The starting design is a 75-residue minibinder that lays its first and third helices against a Corynebacterium arsenate reductase (glutathione/glutaredoxin). Every structure and binding effect described here is a computational prediction, not a measurement.

Target sequence: MSTIYHNPQCSTSRNALAIMRERGEEPEVIKYLDTPPSKETLAELIDAAGLTVHEAIRTREQQYKDLGLSKDTPDDELLEAMVTHPRLIQRPIVVTDKGVRIPRPMDLINEIL

Starting design: GEDEDVKLALRLIIEAERLLRKRVEKKEVSKSEKKRILKELRAKYIEKAKRQGGSEKVIKRVNNGFDDFEDDLLQ

The two are predicted to dock like this:
Amino acid sequence: MSTIYHNPQCSTSRNALAIMRERGEEPEVIKYLDTPPSKETLAELIDAAGLTVHEAIRTREQQYKDLGLSKDTPDDELLEAMVTHPRLIQRPIVVTDKGVRIPRPMDLINEIL
Amino acid sequence: GEDEDVKLALRLIIEAERLLRKRVEKKEVSKSEKKRILKELRAKYIEKAKRQGGSEKVIKRVNNGFDDFEDDLLQ
Repeated sequence: MSTIYHNPQCSTSRNALAIMRERGEEPEVIKYLDTPPSKETLAELIDAAGLTVHEAIRTREQQYKDLGLSKDTPDDELLEAMVTHPRLIQRPIVVTDKGVRIPRPMDLINEIL
Repeated sequence: GEDEDVKLALRLIIEAERLLRKRVEKKEVSKSEKKRILKELRAKYIEKAKRQGGSEKVIKRVNNGFDDFEDDLLQ
């Protein structure tokens, strides 16, 4: 079984879902803006994706600036900000039986399909 | 059909992203250089979509992909 943390308004997220379906997956689709993951789940996903917490934040969001976040913000505070302001979460997050990726670039998705 | 449009758009977007990353991962690429490269490659891949018989839906998908590349690379 596979899962995608999805934003239908994001072209990368839509493209990842399309690729998963072309490869025969029918993932569970989680609209994380409506149903954000827990802080613990998000931390596990980011670690499994091979990223630092800060690498998984959308730094161009106004909320990143408004909250005064930076590369020096401790991971726990970053994770808390991300789950309370889910627009901050980089997307999509793709989960398969082979692993987790935030496929930016999209070719990374091939590592777990 | 619709499936063929999606496949064409995805192929072009993935190819474009590979080329874009090669060009911006070279040394010392400024934000203004990234913007110039993005504009150049967007035009190239829109023309490529047209030459390969892509519908307006394909062109829209390619444009949306470049919008997201721009958002991602300029953060």

Along the binder's first helix, K7 rests against target E22, L10 against target N15 and I19, and I14 against target M106. Binder E17 and R21 meet target P105, E17 also hydrogen-bonds to the backbone of target M106, and binder R18 forms a salt bridge with target D107.

The third helix makes polar contacts. Binder N64 and D68 hydrogen-bond to target S11 and T12 respectively, binder D68 and D72 pair with target R104, and binder D71 with target R58. The binder's terminal Q75 reaches target T59 and R60.

Would a binder with R18->G and G65->L bind more weakly than the start, or more strongly? Far more weakly, the prediction says. R18 gives up its salt bridge to target D107, while leucine adds bulk where glycine only grazed target S11. No reliable pose emerges, and neither edit can be singled out, so both are dropped.

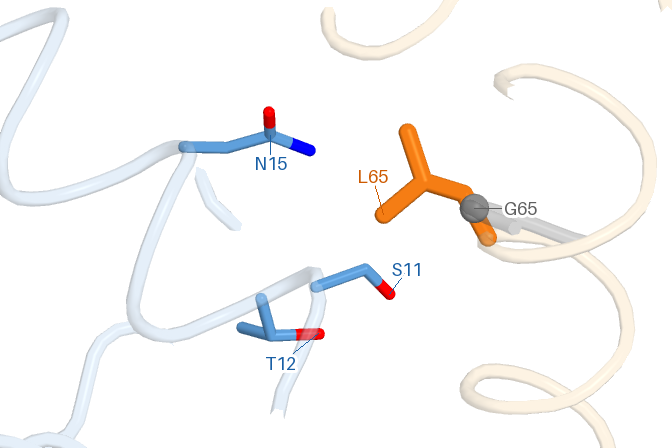
G65->L beside target S11, T12 and N15, with the old side chain gray, the new one orange and target residues blue. In every panel, a dashed line is a polar contact in that particular model; only those that persist from model to model count as bonds in the text.

What's the binding verdict on V6->L? Favorable: much stronger predicted binding. Valine only brushes target A18, whereas leucine settles against it, probably because the longer nonpolar side chain can reach alanine's small methyl group. This becomes the best design so far.

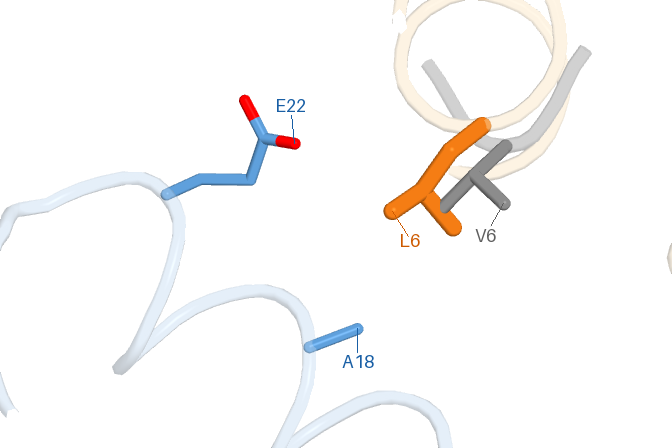
V6->L with target A18 and E22.

What happens to binding when I14->Y and D68->Y are added? It is predicted to fall sharply, and the edits are discarded. I14 had leaned on target M106, and D68 had bonded to target T12 and R104. Two large rings may fit poorly, and tyrosine lacks aspartate's charge, but the pose is too uncertain to tell.

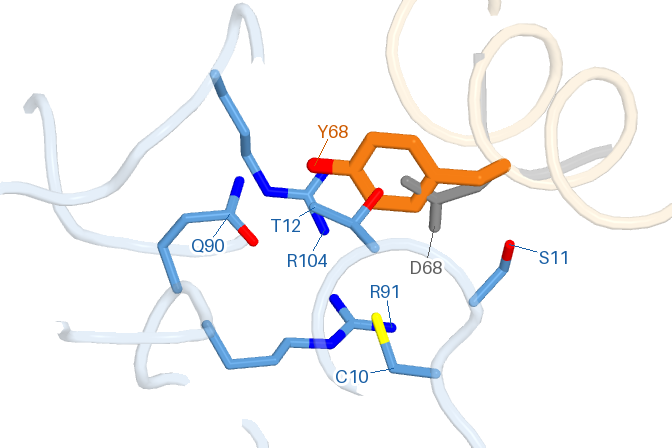
D68->Y laid onto the earlier pose, near target T12, Q90 and R104.

Would E17->F weaken binding or strengthen it? It is expected to weaken it greatly, so E17 stays. Glutamate touches target P105 and hydrogen-bonds to the backbone of target M106. A phenylalanine side chain cannot make that bond, which may be why this design finds no dependable placement.

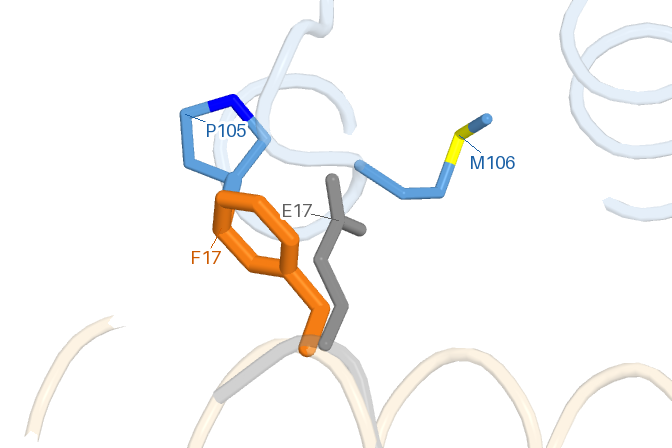
E17->F with target P105 and M106.

What's the verdict on K7->R with D72->A? Unfavorable: far weaker predicted binding, and neither is kept. In the best design so far, K7 forms a salt bridge with target E22, and D72 another with target R104. Arginine preserves a charge while alanine removes one, making D72->A the natural suspect, though the edits are not separated and the pose is unresolved.

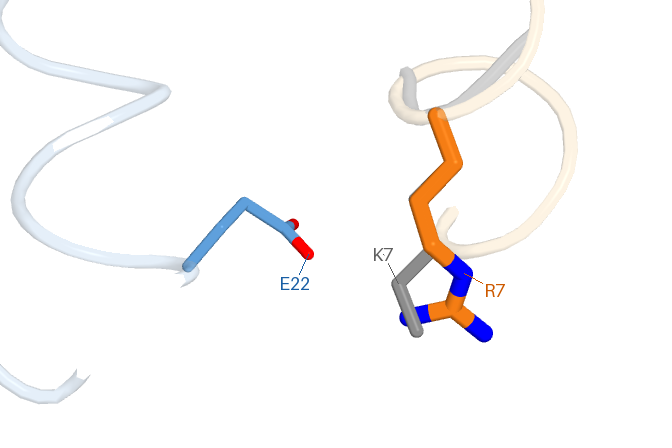
K7->R laid onto the earlier pose, beside target E22.

What happens to binding with R21->E? It drops steeply in the prediction, so R21 remains. Arginine lies against target P105, and the new design has no trustworthy pose. One possible reason is that the edit puts a negative charge near acidic target D107 and the binder's own E17.

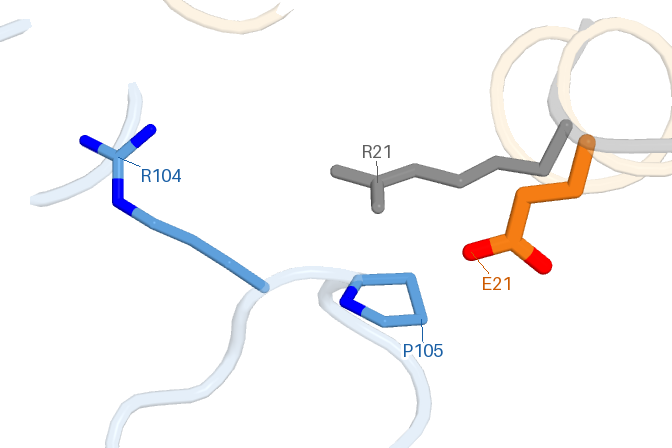
R21->E laid onto the earlier pose, with target R104 and P105.

Would D72->Q with L74->Q bind more weakly than the best design so far, or more strongly? Far more weakly, by prediction, and both are set aside. L74 only skims target R60, while D72 pairs with target R104. Both designs that neutralize D72 lose a clear pose, suggesting that its charge matters, although each carries a second edit.

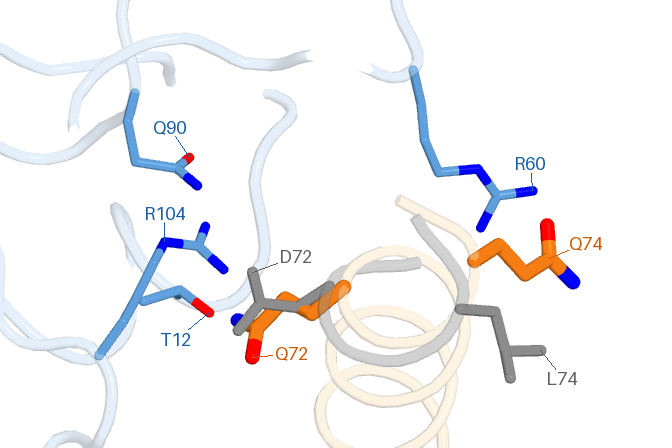
D72->Q and L74->Q laid onto the earlier pose, near target R60 and R104.

What's the binding verdict on L10->F with Q75->I? Unfavorable: computed binding is much weaker, and the pair is dropped. L10 had nestled against target N15 and I19, while Q75 had hydrogen-bonded to target T59 and touched target R60. The ring may be too bulky or the lost bond may matter; the uncertain structure cannot decide.

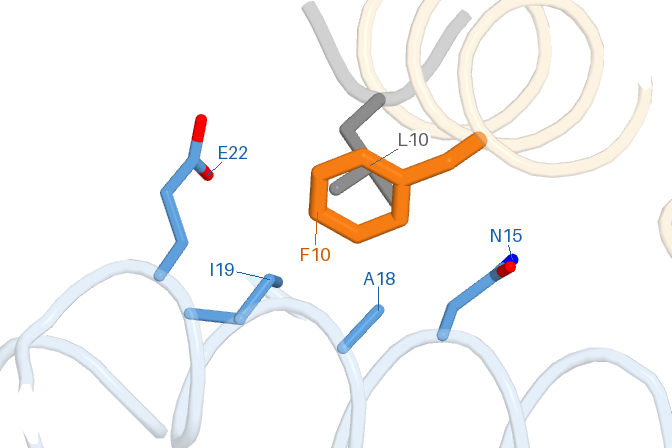
L10->F among target N15, A18, I19 and E22.

What happens to binding with G65->Q? It is predicted to go up. Glycine offers only a backbone hydrogen bond to target S11. Glutamine keeps that and adds bonds to target S11, T12 and N15, including the T12 backbone. Its amide, both donor and acceptor, seems well suited to this polar patch. Meanwhile binder I13 replaces I14 against target M106. The edit joins L6 in the best design so far.

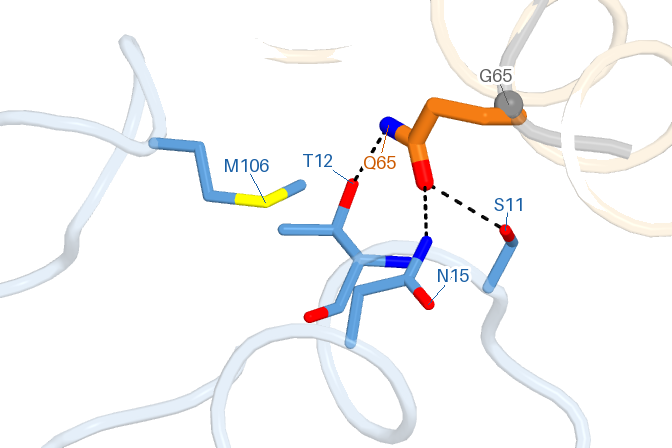
G65->Q with target S11, T12, N15 and M106.

Would F69->D make binding weaker or stronger? Probably neither; the predictions are roughly equal. Phenylalanine has no lasting target contact, and aspartate only grazes target T12. Other contacts shift, with binder I14 replacing I13 against target M106, but to no net benefit, so F69 stays.

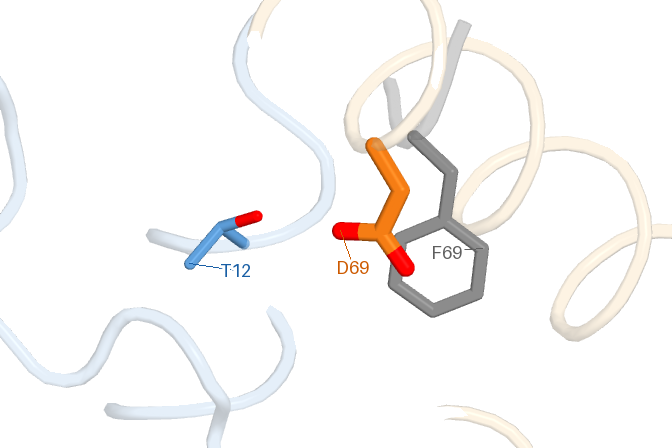
F69->D beside target T12.

What's the verdict on I14->L with E17->S? Favorable: stronger predicted binding. I14 touches target D107, whereas leucine also reaches target I19 and M106. Serine gives up glutamate's contact with target P105 but keeps the bond to the M106 backbone, and adds bonds to the backbone and side chain of target D107. A small, neutral hydroxyl plausibly suits this acidic spot better than a carboxylate.

The salt bridge to target D107 also passes from binder R18 to R21, which now meets target L108. Binder L6 eases off target A18, and binder Q65 loses its backbone bond to target S11. Both edits are carried forward, and their contributions cannot be separated.

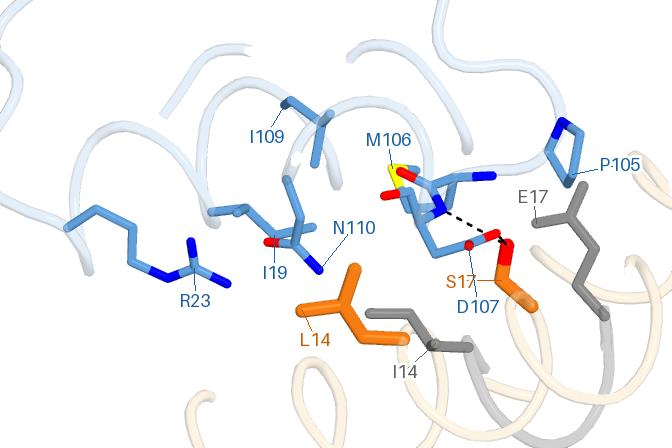
I14->L and E17->S with target I19, P105, M106 and D107.

What happens to binding with R18->K? It is expected to stay put. Lysine rests against target D107 as arginine does, so either long, positive side chain appears to serve. R18 is retained.

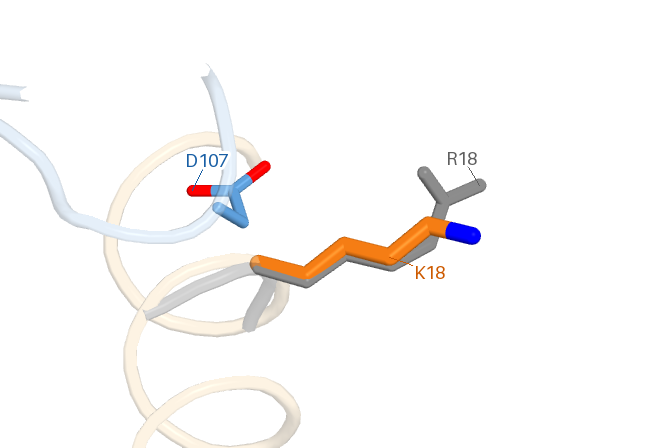
R18->K beside target D107.

Would L6->R bind more weakly than the best design so far, or more strongly? About equally, the prediction says. Leucine by now only brushes target A18. Arginine forms a salt bridge with target E22, and binder D3 no longer sits close to that like charge. These appealing contacts do not explain the flat result, and L6 stays.

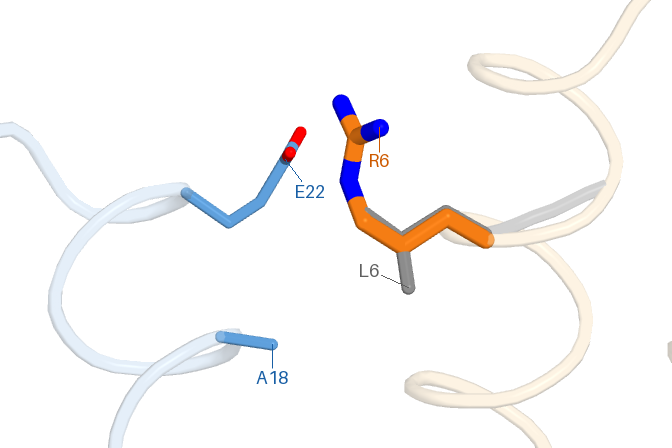
L6->R with target A18 and E22.

What's the binding verdict on R18->N with R21->I? Unfavorable: far weaker modelled binding. Asparagine scarcely reaches target D107, which R18 had leaned on. Isoleucine still meets target P105 but loses target L108 and the salt bridge to D107. Binder S17 also loses some of its hold on D107. That target aspartate seems to need a positive partner, and both arginines are kept.

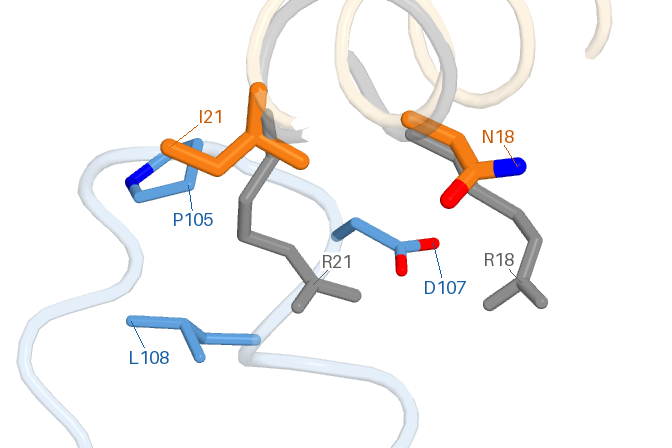
R18->N and R21->I with target P105, D107 and L108.

What happens to binding with L10->F and D68->I? It is predicted to plunge, leaving no settled pose, and both are rejected. L10 had fitted against target N15, A18 and I19, and isoleucine cannot reproduce D68's hydrogen bonds to target T12. Each position has now figured in two poor designs, though never alone.

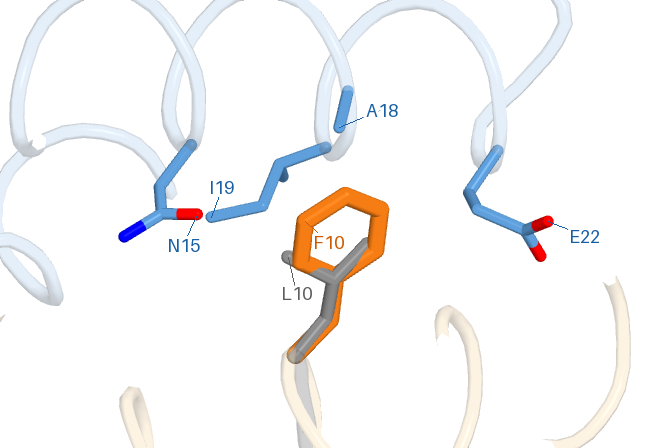
L10->F laid onto the earlier pose, among target N15, A18, I19 and E22.

Would I13->N with R21->L weaken binding or strengthen it? Weaken it greatly, by prediction, so neither is adopted. Asparagine puts a polar group where I13 met the greasy target M106, and leucine cannot replace R21's salt bridge to target D107. Either change could account for the lack of a reliable pose.

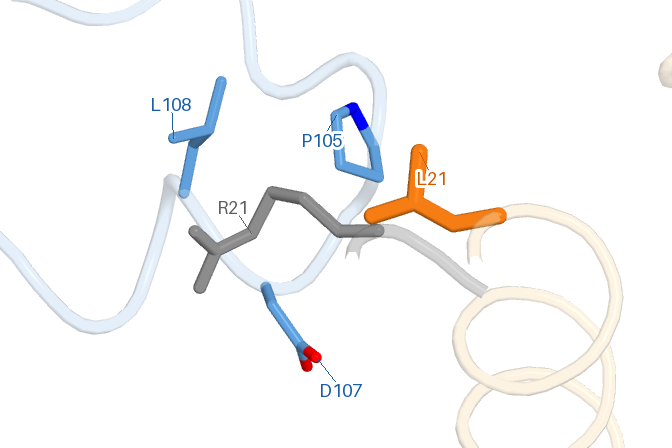
R21->L with target P105, D107 and L108.

What's the verdict on Q75->A? Indifferent: no real change in predicted binding. At this stage glutamine only skims target R60, and alanine does the same, so the terminal side chain appears to contribute little. Q75 remains.

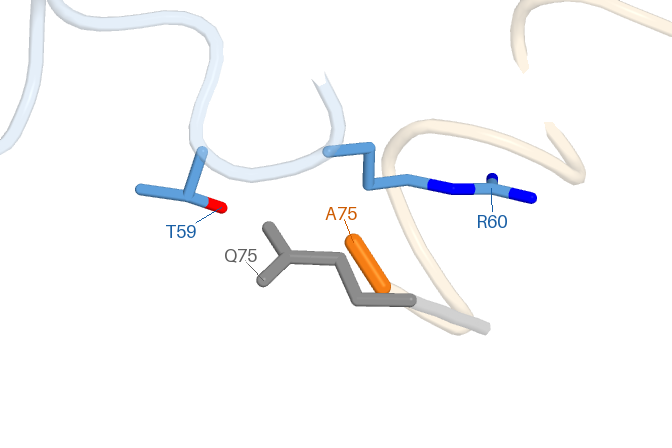
Q75->A near target T59 and R60.

What happens to binding with D3->Y? It is computed to stay about level. Aspartate sits near the like charge of target E22, and tyrosine removes that pairing but hardly makes contact. Any repulsion there is probably mild, and the edit is not kept.

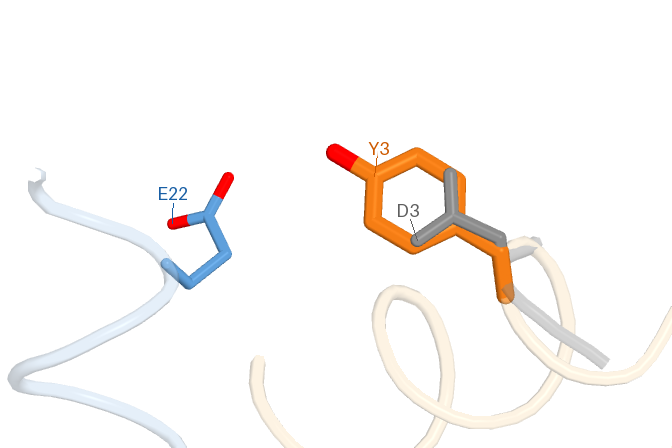
D3->Y beside target E22.

The best design overall carries V6->L, I14->L, E17->S and G65->Q. It has a confidently modelled interface and is predicted to bind far better than the start.

Final design: GEDEDLKLALRLILEASRLLRKRVEKKEVSKSEKKRILKELRAKYIEKAKRQGGSEKVIKRVNNQFDDFEDDLLQ

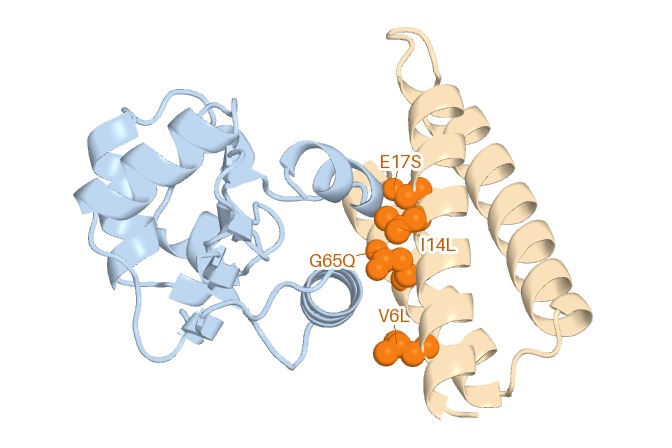
The whole final complex, with the target pale blue, the binder pale orange and side chains that differ from the start as orange spheres.

On the binder's first helix, the predictions favor aliphatic side chains at 10, 13 and 14 to cover target A18, I19 and M106. Leucine beats valine at binder position 6, though arginine later does as well. Around target D107, they favor a small hydrogen-bonding serine at 17, together with leucine at 14, plus arginine at 21 and a long, positive residue at 18. On the third helix, they favor glutamine at 65 for target T12 and N15, and retaining aspartates at 68 and 72 for target T12 and R104. Binder D71, never edited, pairs with target R60.

The predictions argue against phenylalanine at binder position 17 and glutamate at 21. Less certainly, since the edits come in pairs, they also discourage aromatic rings at 10 and 14, and stripping the charges from 18, 21, 68 or 72. Binder positions 3, 69 and 75 tolerate the edits tried but gain nothing from them.